A binder for this site on the PTS lactose/cellobiose transporter subunit IIA of Faecalibacterium faces a mixed chemical problem. The largely helical surface sets acidic side chains among neutral polar and hydrophobic ones, so covering it means compensating for the water stripped from polar groups while fitting closely against their nonpolar neighbours. The binder examined here is a nanobody of 121 residues. All structures and outcomes are computational predictions, and none rests on a binding measurement.

Target sequence: MTEEQLQETITEIAFEIIANVGTARGMYIEAIQEAKAGNFDQAAQLLKDGKEAFVQGHHSHVDLLEWQGQGLTWKTNIYLMHAEDQLMAADAFETIATEFIEVHKELQELKAKL

Starting nanobody sequence: QLQLVESGGGLVQAGGSMRLSCAASGTGDIKRMGWHRQAPGKQRELVARIRSGLYFYDDSVKGRFTISRDNTKNTVYLQMNSLKVEDTAVYYCAAQTSGGTRGRISLFQYWGQGTQVTVSS

Structure prediction before any mutation:
């Protein structure tokens, strides 16, 4: 594999990470919206589906780590940097969505006691 | 749906060589292929995987096993050299497609039925 072929492969993987974790982030945000609407079963399903999409992007990120650990090197480019920032954002939104779902559950329970 | 069929297993003496093949048929763009093995009384473990011409090997098989893929036939091979009795296991072919992330936390979503490899001393 040439240096150029390796670089193209790494960039393709960066796009795949972006796509998978972007899907996850969108699902986490949608889960918050469903919880706001009182649709907690749908919110839980969106969290689950989002985690599955996130894990697929994370597997590709781990591939990069393992190949670099084997001694492969490539140039950093904006797509790789963007893959990392989107992965971090999606990971953060999992926690944020989980907490907001709990808040909306408690709010609905308190309202039901009034 | 993707179907995986392994072939090439059997009995071999320690120090010998064997080549496993796994043919994939059906629909889906295959992203990764790999080999796992399960020895009696042990959990299934990854042996090797390949993605885009890049490979990963478990430390126990490095330098002895080689994974390769025929890009024209969706077939993955495992060349096993310098076989040891410890390599005795059922070997499973596995694959991941590009489009199938929903409902899938595992790295691999499609599995073959397995082929027995027995290494005798």
């Amino acid at each position: 594999m040439t240096e150029e072929q390796l670089q193209e492969t790494i960039t393709e993987i960066a796009f795949e990470i972006i796509a998978n974790v972007g899907t996850a982030r969108g699902m986490y945000i949608e889960a918050i919206q469903e919880a706001k609407a009182g649709n907690f079963d749908q919110a839980a399903q969106l969290l689950k589906d989002g985690k599955e999409a996130f894990v697929q992007g994370h597997h590709s990120h781990v591939d990069l780590l393992e190949w670099q650990g084997q001694g492969l090197t490539w140039k950093t480019n904006i797509y790789l940097m963007h893959a990392e920032d989107q992965l971090m954002a999606a990971d953060a939104f999992e926690t944020i969505a989980t907490e907001f779902i709990e808040v909306h559950k408690e709010l609905q329970e308190l309202k039901a006691k009034l | 749906q993707l179907q995986l069929v392994e072939s090439g297993g059997g009995l071999v003496q320690a120090g010998g060589s064997m080549r496993l093949s796994c043919a994939a048929s059906g629909t889906g763009d295959i992203k990764r292929m790999g080999w796992h093995r399960q020895a009696p009384g042990k959990q299934r473990e990854l042996v090797a995987r390949i993605r885009s011409g890049l490979y990963f090997y478990d430390d126990s098989v490095k330098g002895r096993f080689t994974i390769s893929r025929d890009n024209t036939k969706n077939t993955v091979y495992l060349q096993m050299n310098s076989l040891k009795v410890e390599d005795t296991a059922v070997y499973y072919c596995a694959a991941q497609t590009s489009g199938g992330t929903r409902g899938r936390i595992s790295l691999f979503q499609y599995w073959g039925q397995g082929t027995q490899v027995t290494v005798s001393s």

Residues are numbered sequentially along each chain rather than by an antibody scheme. Each candidate is made from, and compared with, the best design so far, called the reference.

The first candidate, glutamine 96 to tyrosine in CDR3, is predicted to be a worse binder than the reference. Gln96 hydrogen bonds to target Gln56, whereas the tyrosine variant cannot be placed reliably. A bulky ring may be a poor substitute for the flexible amide.

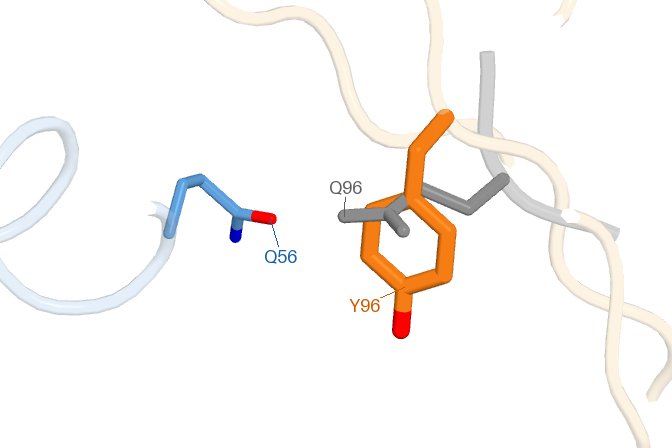
Glutamine 96 to tyrosine, with the old side chain in gray, the new one in orange and target Gln56 in blue. Dashes in these pictures mark polar contacts in a single prediction; the discussion ignores those that don't recur across predictions.

Carrying arginine 104 to serine in CDR3, the nanobody is expected to bind far more strongly, and this candidate becomes the reference. Arg104 hydrogen bonds to target Gln56 through its backbone, while serine only grazes target Glu52 and Gln56. These contacts do not explain the gain, although a small side chain may let the loop settle more favorably.

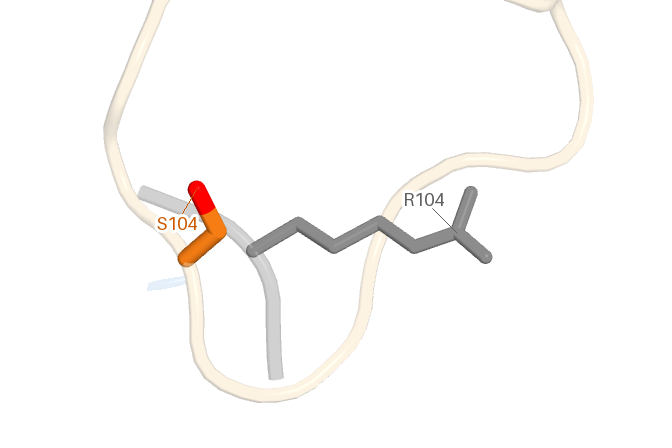
Arginine 104 to serine, with no target residue near enough to be drawn.

Changing glycine 103 to proline in CDR3 weakens predicted binding. A backbone hydrogen bond to target Glu52 gives way to packing against the same residue. Proline lacks an amide hydrogen and restricts the backbone, either of which could cost that bond.

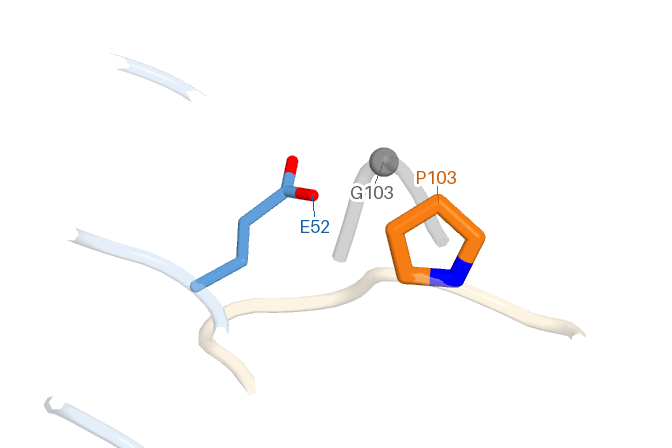
Glycine 103 to proline, beside target Glu52.

The modelled effect of tyrosine 57 to proline in CDR2 is a much weaker interaction. The backbone of Tyr57 hydrogen bonds to target Gln70, which proline scarcely reaches, perhaps because its ring distorts this stretch of the chain.

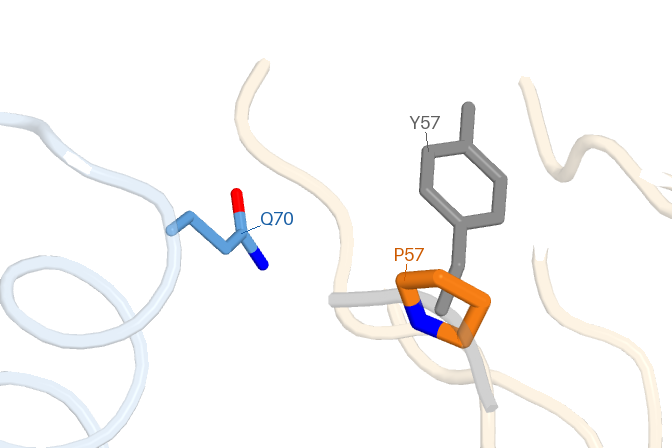
Tyrosine 57 to proline, beside target Gln70.

When glutamine 96 to tyrosine is introduced alongside Ser104, computed affinity falls sharply. The reference still has the hydrogen bond to target Gln56, and the variant again lacks a dependable pose, suggesting that the altered loop is no more hospitable to the ring.

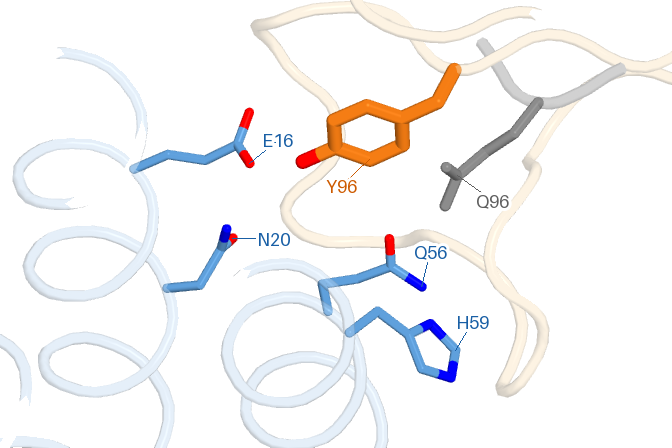
Glutamine 96 to tyrosine, with target Glu16, Asn20, Gln56 and His59.

The isoleucine 105 to glutamine candidate, altered in CDR3, is predicted to be a better binder and becomes the reference. Both residues rest against target Val55 and form a backbone hydrogen bond to target His59, so the contacts leave the gain unexplained. Glutamine may suit a partly exposed position, packing through its methylene groups while its amide stays hydrated.

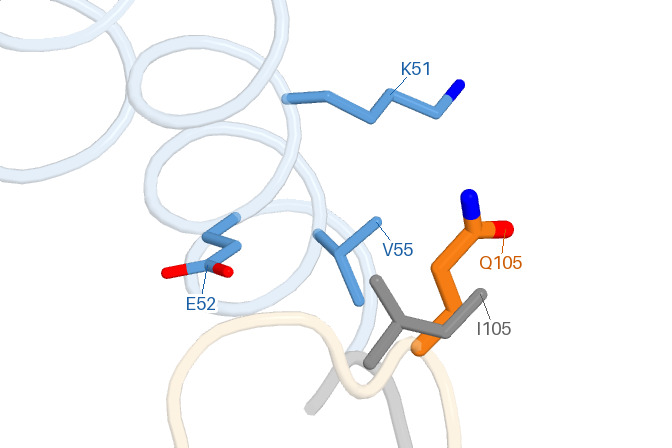
Isoleucine 105 to glutamine, with target Lys51, Glu52 and Val55.

With serine 104 to arginine, the nanobody is expected to be a far weaker binder than the reference. Serine lightly touches target Glu52, and arginine only brushes target Val55 and His59. The binder's Gln105, however, loses its packing on Val55, which suggests that the long side chain disturbs its neighbour.

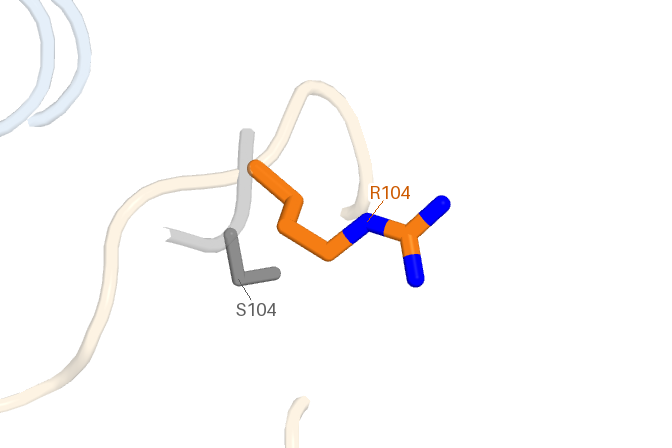
Serine 104 to arginine, with no target residue within drawing range.

Changing glutamine 96 to isoleucine greatly weakens predicted binding. A branched hydrocarbon cannot reproduce the side-chain hydrogen bond to target Gln56, and no trustworthy arrangement emerges. Taken with the tyrosine results, this points to a need for glutamine's polarity and shape.

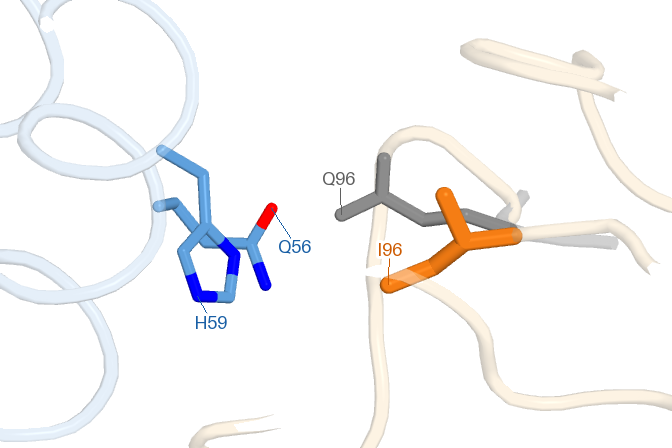
Glutamine 96 to isoleucine, with target Gln56 and His59.

The computed consequence of arginine 51 to histidine in CDR2 is a much weaker interaction. On the target, the binder's Arg51 lies against Ile13 and Trp67, forms salt bridges with Glu16 and Asp63, and hydrogen bonds to Ser60. The variant's placement is uncertain, but histidine, shorter and mostly neutral, is unlikely to serve all these partners.

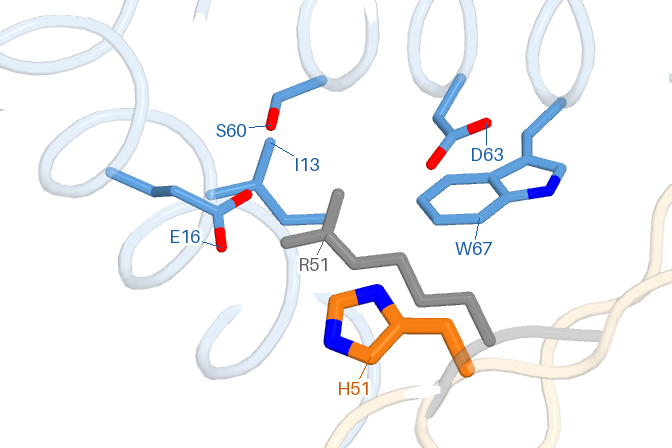
Arginine 51 to histidine, among target Ile13, Glu16, Ser60, Asp63 and Trp67.

When CDR2 is modified by leucine 54 to phenylalanine, predicted affinity drops steeply. Leu54 nestles against target Leu6, Trp67 and Leu72, while the variant has no well-defined pose. Both side chains are hydrophobic, so this patch probably discriminates by size and shape.

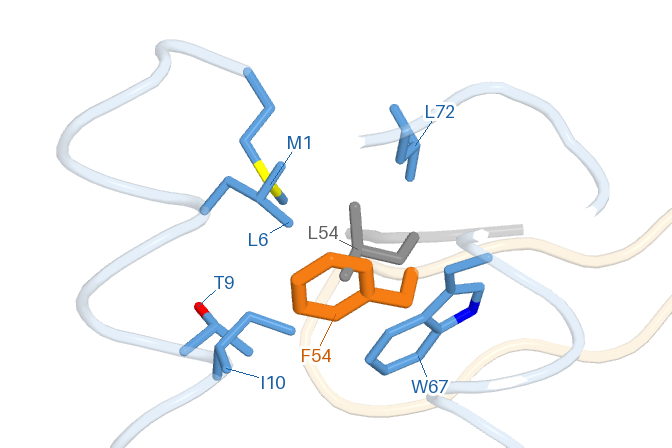
Leucine 54 to phenylalanine, among target Met1, Leu6, Thr9, Ile10, Trp67 and Leu72.

The tyrosine 55 to proline candidate, altered in CDR2, is modelled as a better binder and becomes the reference. The backbone hydrogen bond at this position moves from target Gln70 to target Trp67. Proline can still accept such a bond through its carbonyl, and its rigidity may hold the loop in a suitable shape.

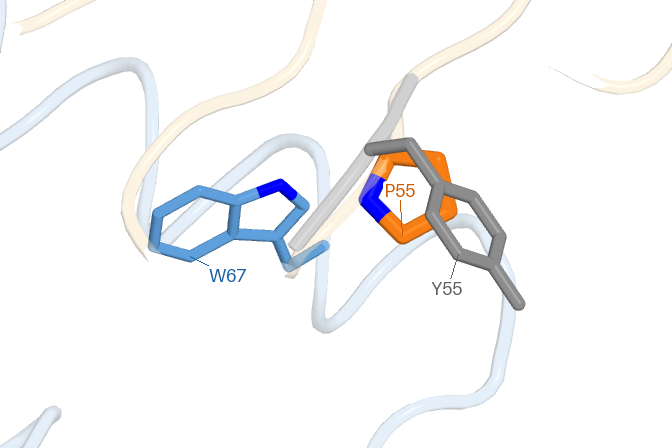
Tyrosine 55 to proline, beside target Trp67.

Carrying arginine 51 to proline, the nanobody is expected to bind far more weakly. No reliable complex is obtained. Proline offers neither the charge for target Glu16 and Asp63 nor arginine's reach toward Ile13 and Trp67, which plausibly accounts for the loss.

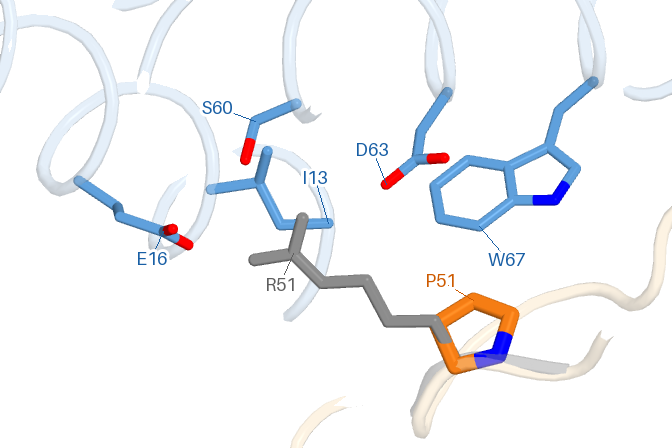
Arginine 51 to proline, laid onto the earlier design's pose, with target Ile13, Glu16, Ser60, Asp63 and Trp67.

Changing arginine 102 to lysine in CDR3 has essentially no effect on predicted binding, and the reference keeps arginine. Either residue makes only glancing contact with target Glu52, consistent with a peripheral position where these cations are interchangeable.

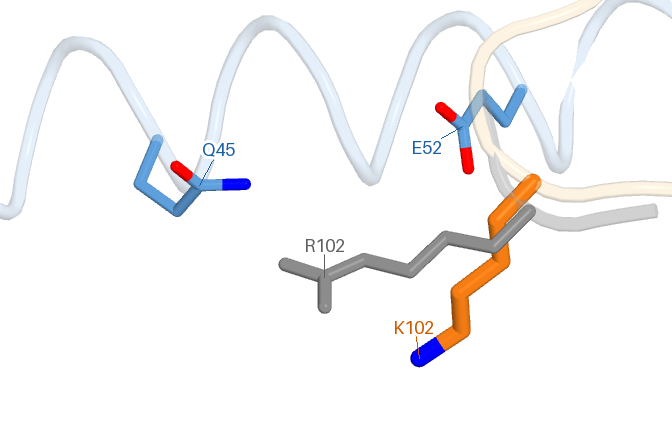
Arginine 102 to lysine, with target Gln45 and Glu52.

The predicted effect of serine 104 to arginine, now in the presence of Pro55, is a weaker interaction. Neither residue keeps a persistent contact with the target, yet the binder's Gln105 again loses its packing against target Val55. The recurrence supports an indirect effect through the loop.

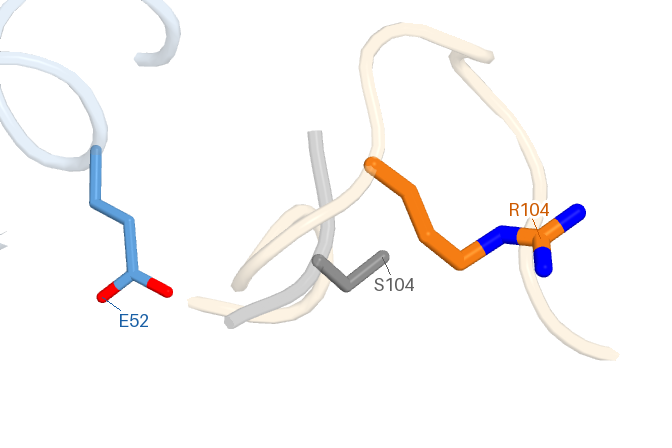
Serine 104 to arginine, near target Glu52.

With the replacement of arginine 51 by valine, computed affinity falls greatly. Valine retains packing on target Trp67 but loses the salt bridges and the contacts with target Ile13 and Ser60, and the binder's Leu54 parts from target Leu72. Binder residues Lys31, Phe56 and Thr101 gain contacts with target Ser60, Trp67 and Gln56, respectively, but these apparently cannot compensate.

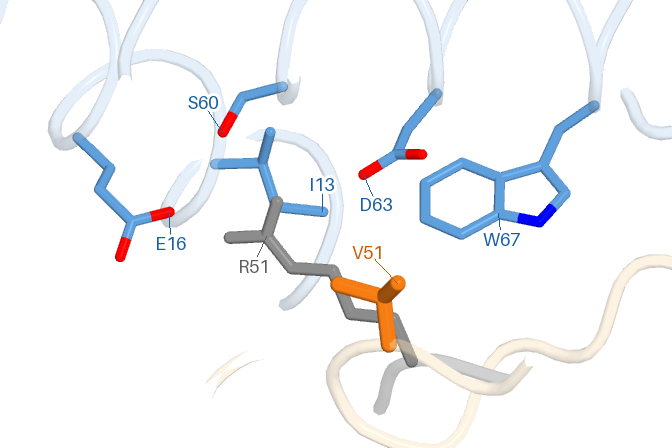
Arginine 51 to valine, among target Ile13, Glu16, Ser60, Asp63 and Trp67.

The tyrosine 57 to alanine candidate is predicted to bind about as well as the reference, which stays unchanged. The backbone hydrogen bond to target Gln70 fades to a marginal contact, and the binder's Pro55 loses its bond to target Trp67. The ring and these bonds thus seem dispensable, so the earlier penalty for proline at position 57 more likely reflects backbone strain.

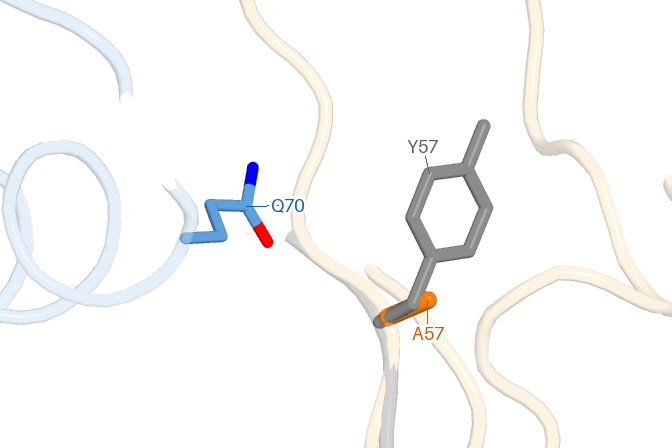
Tyrosine 57 to alanine, beside target Gln70.

Bearing phenylalanine 56 to arginine in CDR2, the nanobody is expected to be a far weaker binder. Phe56 lies against target Glu66 and Gln70, whereas the variant cannot be positioned with confidence. Despite the nearby acid, a flat nonpolar face seems more useful here than another charge, perhaps because the binder's Arg49 already pairs with Glu66.

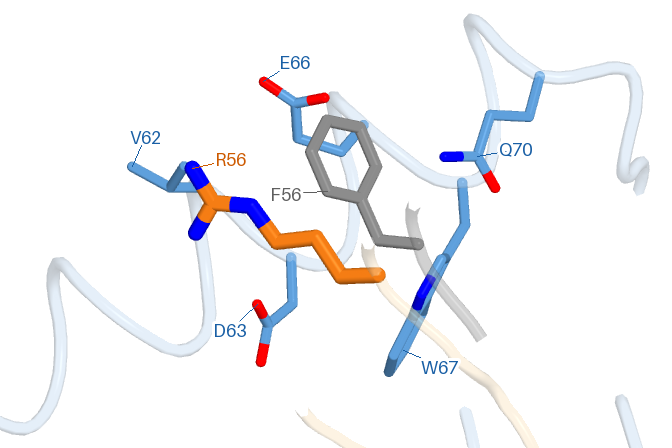
Phenylalanine 56 to arginine, with target Val62, Asp63, Glu66, Trp67 and Gln70.

The best design overall combines arginine 104 to serine, isoleucine 105 to glutamine and tyrosine 55 to proline. It is predicted to bind far better than the starting nanobody, although its interface is modelled with only moderate confidence.

Final sequence: QLQLVESGGGLVQAGGSMRLSCAASGTGDIKRMGWHRQAPGKQRELVARIRSGLPFYDDSVKGRFTISRDNTKNTVYLQMNSLKVEDTAVYYCAAQTSGGTRGSQSLFQYWGQGTQVTVSS

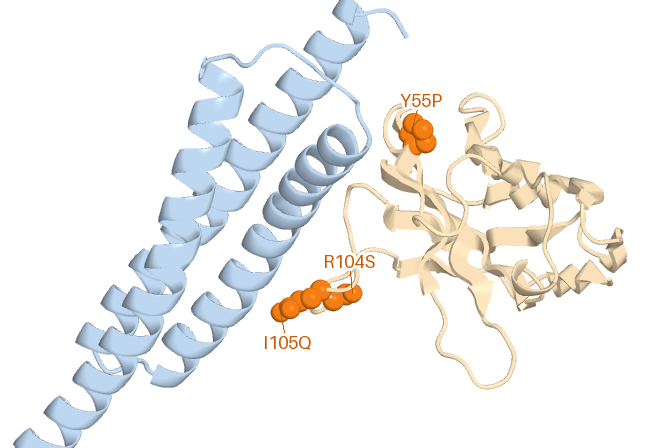
The whole final complex, with the target in pale blue, the binder in pale orange and side chains that differ from the start as orange spheres.

The predictions favor a binder that meets the target's Glu16, Asp63 and Glu66 with long cationic side chains. Arg51 is central, combining charge, hydrogen bonding and packing, and the binder's Lys31, Arg32 and Arg49 add salt bridges whose importance is untested. Beside them, the models favor leucine at binder position 54 for the hydrophobic patch around target Trp67, phenylalanine at 56 for packing, and proline at 55. In CDR3 they favor glutamine at 96 to pair with target Gln56, glycine at 103, a small serine at 104 and glutamine at 105 against target Val55.

Alanine at binder position 57 and lysine at 102 appear tolerated. The predictions argue against proline at 57 or 103, shorter uncharged residues at 51, phenylalanine at 54, tyrosine or isoleucine at 96, and arginine at 56 or 104. Even on this acidic surface, they favor positive charge only where it can reach a partner without disturbing the neighbouring packing.